Designing a minibinder against an anti-sigma factor antagonist

The target is an anti-sigma factor antagonist from a Thermoleophilaceae bacterium, possibly a single domain of the protein.

Target sequence: MKLFSVEIAQRDGGIDVALSGEIDLSTIEELQERLKTPLEDDPGLIVLDLREVSFLDSSGLRLILRLNKRQEEGGGRLVLVRGGRRVARVLEVTGTDRQLEQVDDPAEIAAP

Starting binder, 63 residues: SEEMKEFILESIEAVKQVEDPDIIFAIFNEALFSYREENEEGPNMEEKELVQEMFKIVMEKVQ

In silico complex, binder last:
């Protein structure tokens, strides 16, 4: 079982946000707090890496959709790196997979 | 299943009557994950449409 963690790194024109563990009602406030300061910098690209996420619930999905709306309204992008089957099923069942840009490998998003 | 559809419909009505976001998320999570744990094939088309309807209501209420 992976412990919840958030790793945020700068990239040209944006940020990489790597999530680990469970993103749910018990962890969502910590995730929001960790994102507060980076989001104030108004990053043009947010790469949200879900590869190490073991579980995603509706509160986590709401956060993802709010980030996507923020980026669209600001003229930027949100790109998800696809998680495992459990996470992918949440996006599929809710229909949100059709609303979100996703890639299998972060290298697909940008080359230096 | 017909029992799962009835459960989802009841969950939809429940989220409409609750204002506390934490309770709303809990109701939706129960519907979302009870269904997933029951069958590896996942919901059929009609059940999926109901889940998506409930999700829209939830997101409008919790913004």
């Amino acid at each position: 079982m992976k412990l919840f963690s958030v790793e945020i790194a700068q990239r040209d024109g944006g940020i990489d946000v790597a999530l680990s563990g469970e993103i749910d009602l018990s962890t969502i406030e910590e995730l929001q707090e960790r994102l507060k300061t980076p989001l104030e910098d108004d990053p043009g690209l947010i790469v949200l890496d879900l590869r190490e996420v073991s579980f995603l619930d509706s509160s986590g999905l709401r956060l993802i959709l709010r980030l996507n709306k923020r980026q669209e309204e600001g003229g930027g992008r949100l790109v998800l790196v696809r998680g495992g089957r459990r996470v992918a099923r949440v996006l599929e069942v809710t229909g949100t997979d059709r609303q979100l840009e996703q890639v299998d490998d972060p290298a697909e998003i940008a080359a230096p | 299943s017909e029992e799962m559809k009835e459960f989802i419909l009841e969950s939809i009505e429940a989220v409409k009557q609750v204002e506390d976001p934490d309770i709303i998320f809990a109701i939706f999570n129960e519907a979302l994950f009870s269904y997933r744990e029951e069958n590896e094939e996942g919901p059929n088309m009609e059940e999926k449409e109901l889940v998506q309807e409930m999700f829209k209501i939830v997101m409008e209420k919790v913004q």

The site spans two helical stretches of the target and their adjoining loops. Hydrophobic residues such as Leu61, Leu65 and Val93 are bordered by polar Asp57 and Ser58 and by several arginines. The binder approaches with its second and third helices. Every structure and outcome here is a prediction, and none rests on a binding measurement.

Each round mutates the baseline, the best design so far, and is compared with it. Mutations always refer to the binder.

Round 1. M59A is computed to be unfavorable. The binder's Met59, in helix 3, lies against the target's Arg62, and the alanine variant cannot be placed reliably. Arginine has a hydrocarbon stem that methionine can cover, so the shorter side chain probably leaves useful surface bare.

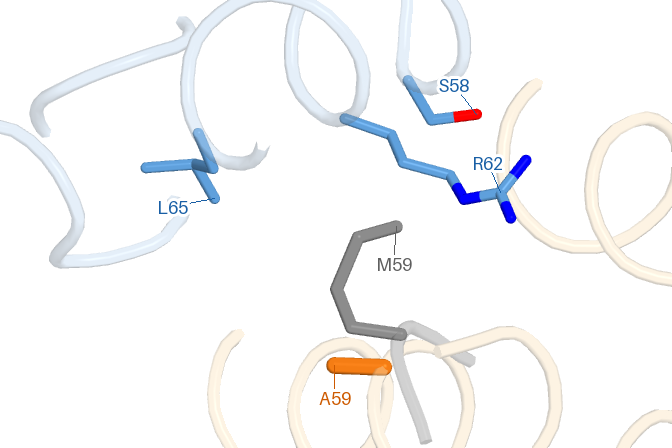
M59A beside target Ser58, Arg62 and Leu65, with the old side chain gray, the new one orange and target residues blue. In every panel, a dashed line is a polar contact in that particular model; a bond that most other predictions lack is treated as absent in the text.

Round 2. Together, R36Q and Q52N are computed to be unfavorable. The binder's Arg36, in helix 2, sits near the like-charged target Arg86, while its Gln52, in helix 3, hydrogen-bonds to the backbone of target Val93. Any relief from removing the charge may be outweighed by asparagine's shorter reach, but the variant's position is too uncertain to tell.

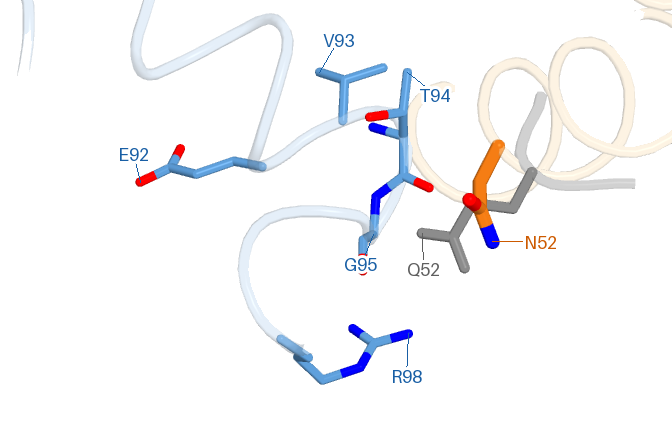
Q52N with target Glu92, Val93, Thr94, Gly95 and Arg98.

Round 3. F25Y with F28Y is computed to be strongly unfavorable. In helix 2, the binder's Phe25 rests on target Leu25, Ser58, Ser59 and Arg62, and its Phe28 on Ser58 and Thr94. No dependable complex emerges. Either added hydroxyl could crowd the interface or be buried without a partner.

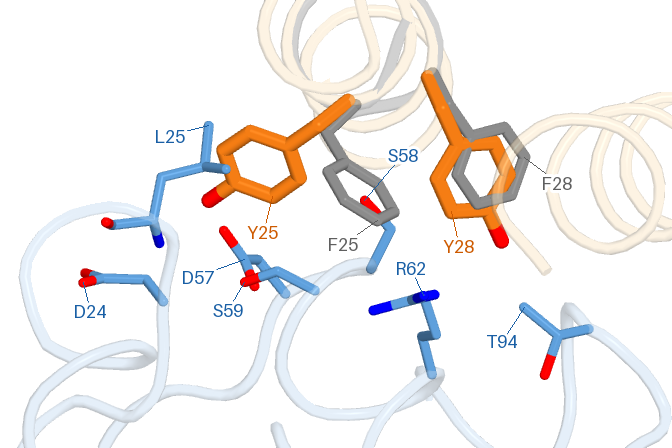
F25Y and F28Y laid onto the earlier pose, near target Leu25, Ser58, Ser59, Arg62 and Thr94.

Round 4. Q52A on its own is computed to be unfavorable, and the binding arrangement becomes uncertain. Alanine cannot make glutamine's hydrogen bond to the target's Val93 backbone and offers less surface to Thr94 and Gly95. This suggests that a long polar side chain is useful here.

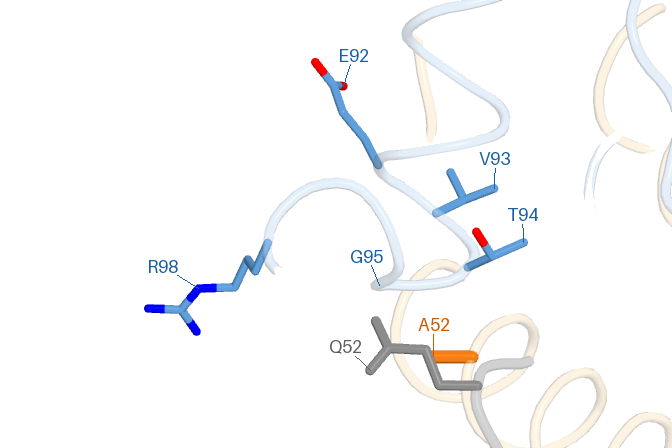
Q52A with target Glu92, Val93, Thr94, Gly95 and Arg98.

Round 5. The pair M59Q and V62Y is computed to be unfavorable. Both original residues touch the target's Arg62, and the binder's Val62, at the end of helix 3, also hydrogen-bonds to it through the backbone. Greater polarity or greater bulk could spoil this fit, though the model settles on no clear placement.

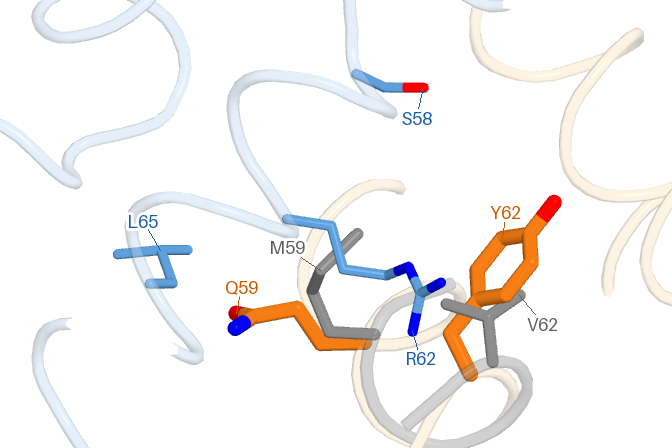
M59Q and V62Y near target Ser58, Arg62 and Leu65.

Round 6. For F33W, the change is computed to be unfavorable. The binder's Phe33, in helix 2, nestles against the target's Phe55, Asp57 and Val90. Tryptophan is also aromatic, but its larger ring system may suit this spot less well, and its contacts cannot be assigned with confidence.

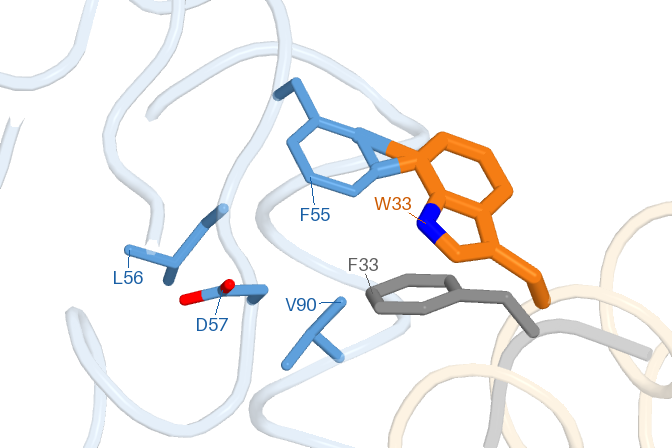
F33W with target Phe55, Leu56, Asp57 and Val90.

Round 7. Combining L32K with Q52N is computed to be very unfavorable, leaving no trustworthy pose. The binder's Leu32, in helix 2, covers target Val93, where a charged lysine would plausibly be costly to bury. Gln52 is shortened as well, so lysine cannot take all the blame.

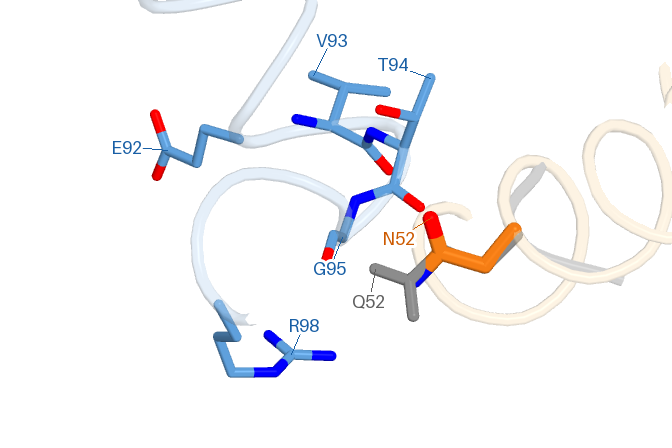
Q52N laid onto the earlier pose, near target Glu92, Val93, Thr94 and Gly95.

Round 8. E37K plus V51A is computed to be markedly unfavorable. The binder's Val51, in helix 3, also leans on target Val93, while its Glu37, in helix 2, has no consistent partner. The variant docks ambiguously. Lost hydrophobic surface and added positive charge near an arginine-rich site are both possible causes.

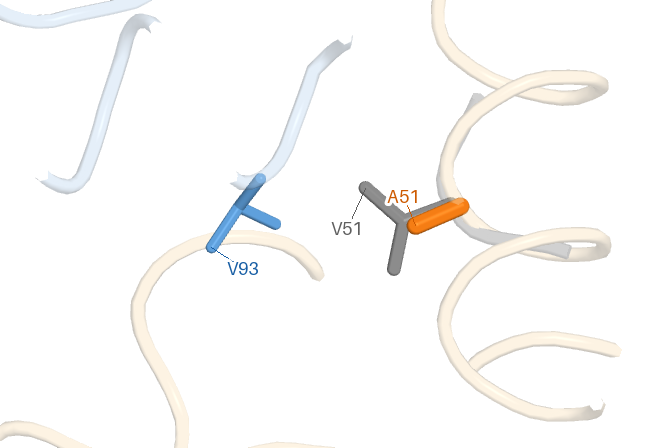
V51A laid onto the earlier pose, beside target Val93.

Round 9. E40D and F55Y are jointly computed to be highly unfavorable, with no reliable placement. The binder's loop residue Glu40 only grazes target Arg89, whereas its Phe55, in helix 3, sits among Leu61, Leu65, Thr94 and Thr96. A hydroxyl in that largely nonpolar patch is the likelier problem, although it is not tested alone.

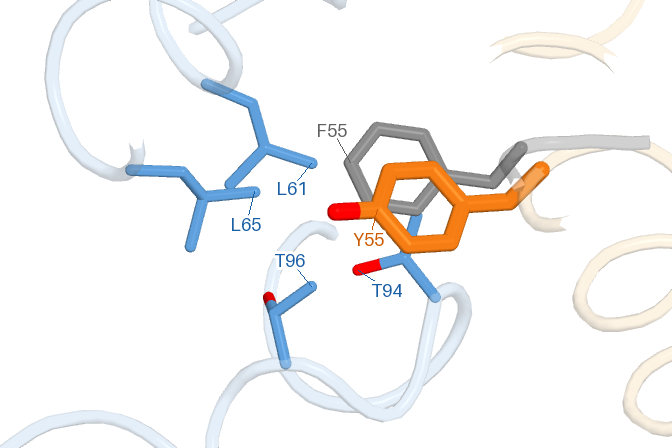
F55Y among target Leu61, Leu65, Thr94 and Thr96.

Round 10. A26K with N29D, both in helix 2, is computed to be favorable. The binder's Ala26 brushes target Leu25, and Lys26 finds no lasting contact. Asp29 keeps asparagine's hydrogen bonds to the side chain and backbone of target Ser58, but trades the bond to Asp57 for a close approach of like charges. A carboxylate may be a better acceptor for Ser58, yet the contacts do not clearly explain the gain. Both mutations enter the baseline.

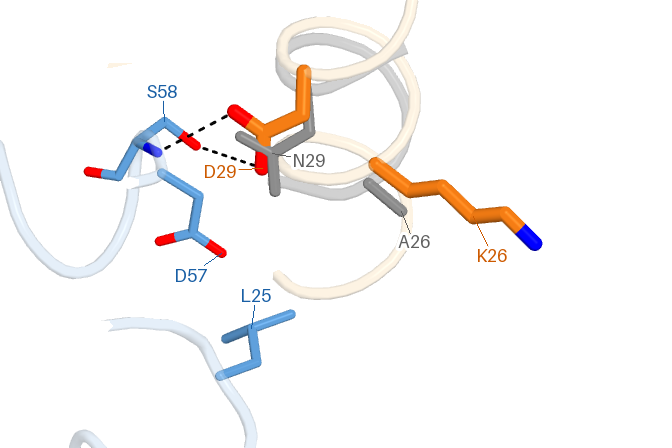
A26K and N29D near target Leu25, Asp57 and Ser58.

Round 11. D29G paired with E40R is computed to be strongly unfavorable, and the pose is left in doubt. Glycine removes the side chain that bonds to target Ser58 and tends to destabilize helices. The binder's Glu40, now just reaching target Arg85, becomes a positive residue that could be repelled there.

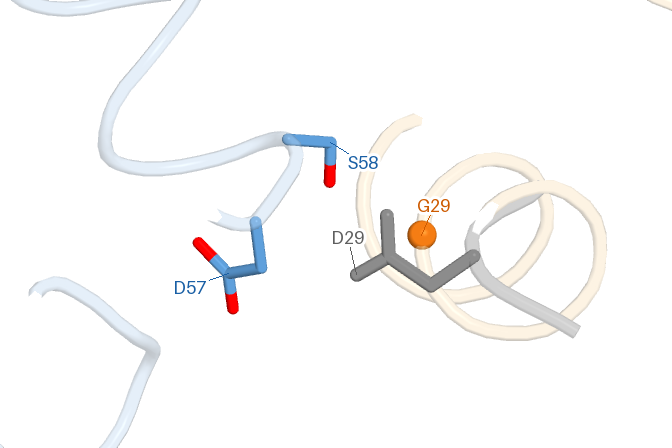
D29G beside target Asp57 and Ser58.

Round 12. For D22F with F55Q, the result is computed to be very unfavorable. The binder's Asp22, in helix 2, only skims target Leu25, while its Phe55 covers the patch around Leu61 and Leu65. No convincing complex forms in the model. As in round 9, added polarity at binder position 55 is the natural suspect.

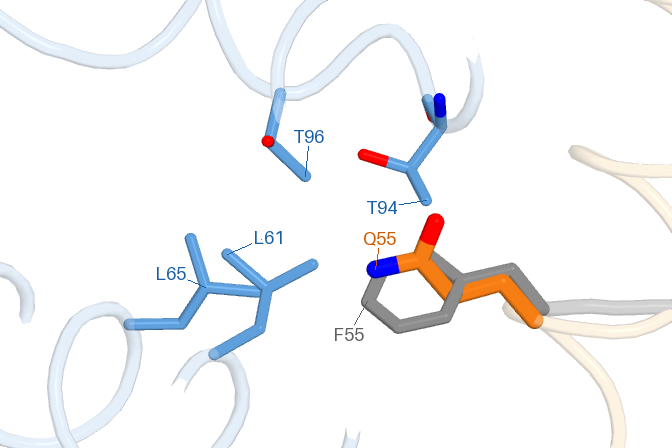
F55Q laid onto the earlier pose, among target Leu61, Leu65, Thr94 and Thr96.

Round 13. D22N is computed to be favorable and joins the baseline. Asparagine touches target Leu25 as lightly as aspartate does, so the direct contact explains little. Elsewhere, the binder's Lys26 meets Leu25, its Tyr35 replaces Pro43 against Val93, and its Arg36 nears Arg89, while Gln52 leaves target Gly95. Removing the charge may let the binder settle differently.

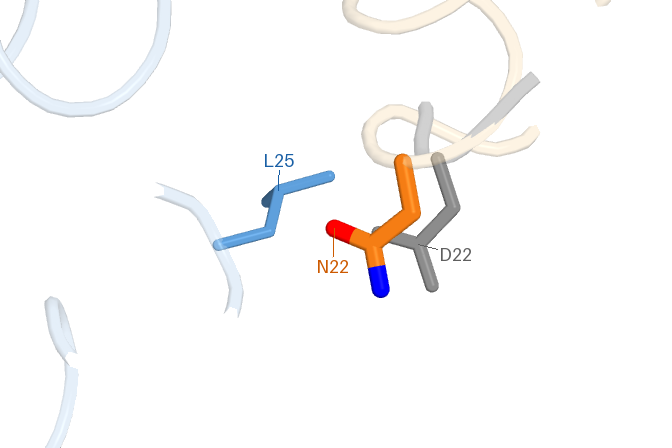
D22N beside target Leu25.

Round 14. On the updated baseline, F33W is computed to be strongly unfavorable. Tryptophan keeps contact with target Phe55 and Val90 but exchanges Asp57 for Arg86. The binder's Asp29 presses closer to Asp57 and Ser58, and Pro43 takes Tyr35's place on target Val93. With round 6, this suggests that the larger ring disturbs the fit.

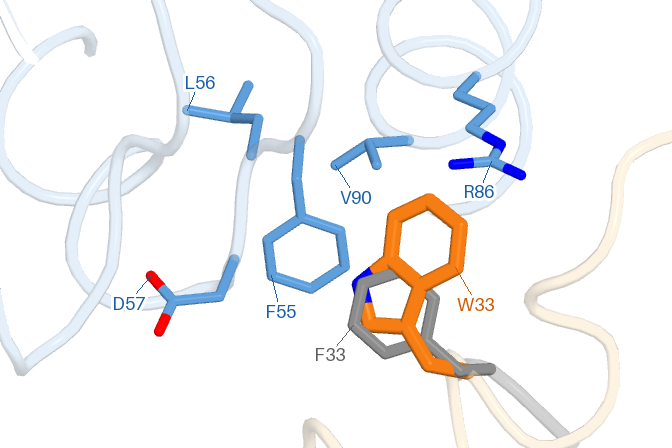
F33W with target Phe55, Leu56, Asp57, Arg86 and Val90.

Round 15. D29L and M59N together are computed to be highly unfavorable. Leucine's side chain cannot hydrogen-bond to target Ser58, and asparagine offers target Arg62 less nonpolar surface than methionine does. Either loss could matter, and the variant has no dependable pose to distinguish them.

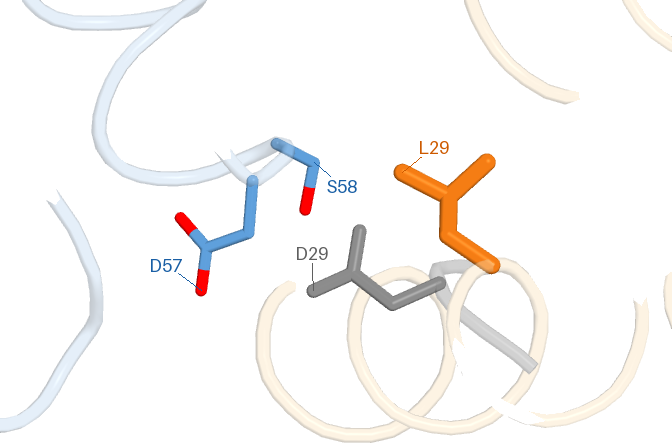
D29L laid onto the earlier pose, beside target Asp57 and Ser58.

Round 16. L32F is computed to be unfavorable by a wide margin. Phenylalanine touches target Val90 and Val93, just as leucine does in the baseline. However, the binder's Phe28 loses target Thr94, and Pro43 again replaces Tyr35 against Val93. The rigid ring seems to displace its neighbors, so being hydrophobic is not enough.

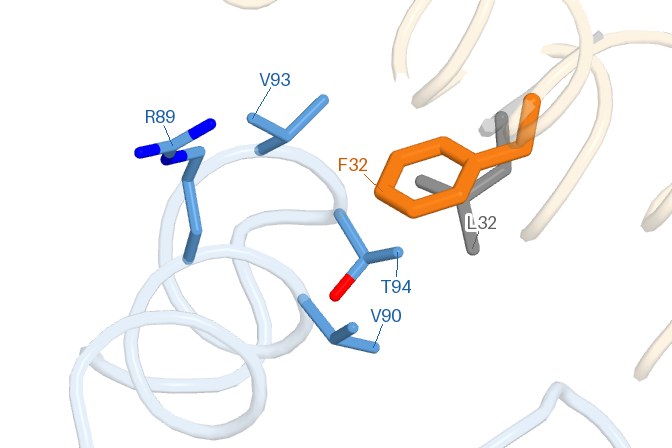
L32F with target Arg89, Val90, Val93 and Thr94.

Round 17. P43D is computed to be strongly favorable and is carried forward. The binder's Pro43, in the loop between helices 2 and 3, has no persistent contact, whereas aspartate forms a salt bridge with target Arg89. The binder's Glu37 also pairs with Arg86, and its Arg36 moves from Arg89 to lie against Arg86. Asn22 replaces Lys26 on target Leu25, and Phe33 loses target Val90. Better charge pairing probably drives the gain, though removing proline may also free the loop.

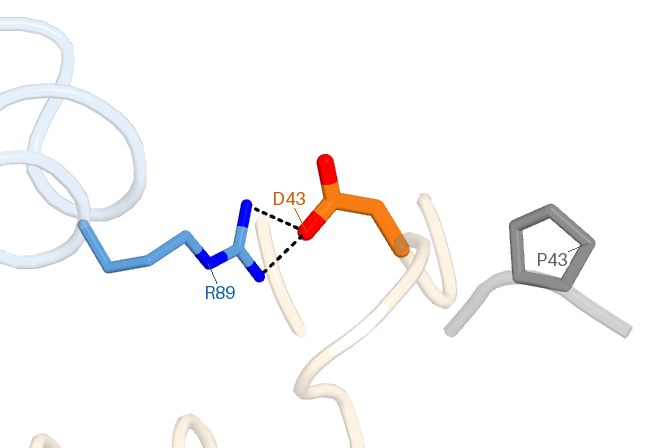
P43D beside target Arg89.

Round 18. F25H with E37D is computed to be roughly neutral, so the baseline stays. Histidine gives up target Leu25, remains against Ser58, Ser59 and Arg62, and adds a hydrogen bond to Ser58. The shorter Asp37 loses the salt bridge to target Arg86. The effects may cancel, or both may be small.

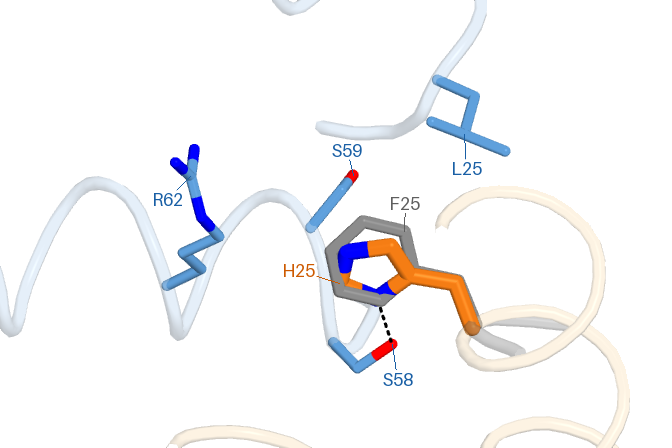
F25H with target Leu25, Ser58, Ser59 and Arg62.

Round 19. F28Y alongside Q63D is computed to be very unfavorable. Tyrosine retains the contacts with target Ser58 and Thr94, but the binder's terminal residue loses its backbone hydrogen bond to Arg66 and only brushes Arg62. The binder's Arg36 and Glu37 both lose their hold on target Arg86, and gains elsewhere, including a backbone bond from binder Gly42 to Arg89, do not compensate. F28Y also appears in round 3, but is never isolated.

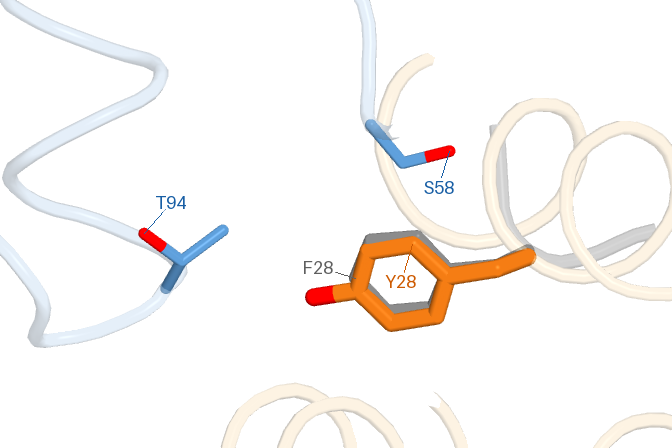
F28Y beside target Ser58 and Thr94.

The best design is that of round 17, carrying D22N, A26K, N29D and P43D. It is computed to be far more favorable than the start, and its interface is predicted with confidence.

Final binder: SEEMKEFILESIEAVKQVEDPNIIFKIFDEALFSYREENEEGDNMEEKELVQEMFKIVMEKVQ

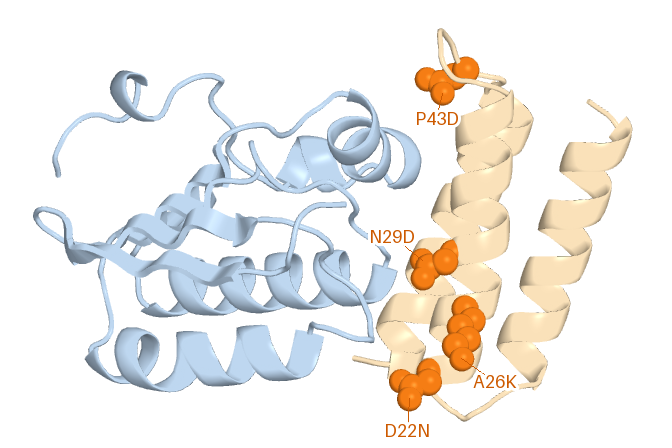
The final complex, with the target pale blue, the binder pale orange and side chains that differ from the start shown as orange spheres.

For this target, the predictions favor a closely fitted hydrophobic center. The binder's Leu32 and Val51 cover target Val93, its Phe55 meets Leu61 and Leu65, its Phe33 meets target Phe55, and its Met59 lies along Arg62. Enlarging positions 32 or 33, or trimming 59 to alanine, is disfavored. Paired mutations also caution against polarity at binder position 55 and tyrosine at 28, while position 25 appears to accept phenylalanine or histidine.

Around that center, the predictions favor well-placed polar groups on the binder: a short hydrogen-bond acceptor at 29 for target Ser58, a glutamine at 52 to reach the Val93 backbone, and neutral asparagine over aspartate at 22. The clearest predicted gain comes from an acidic residue at binder position 43, facing the target's Arg89.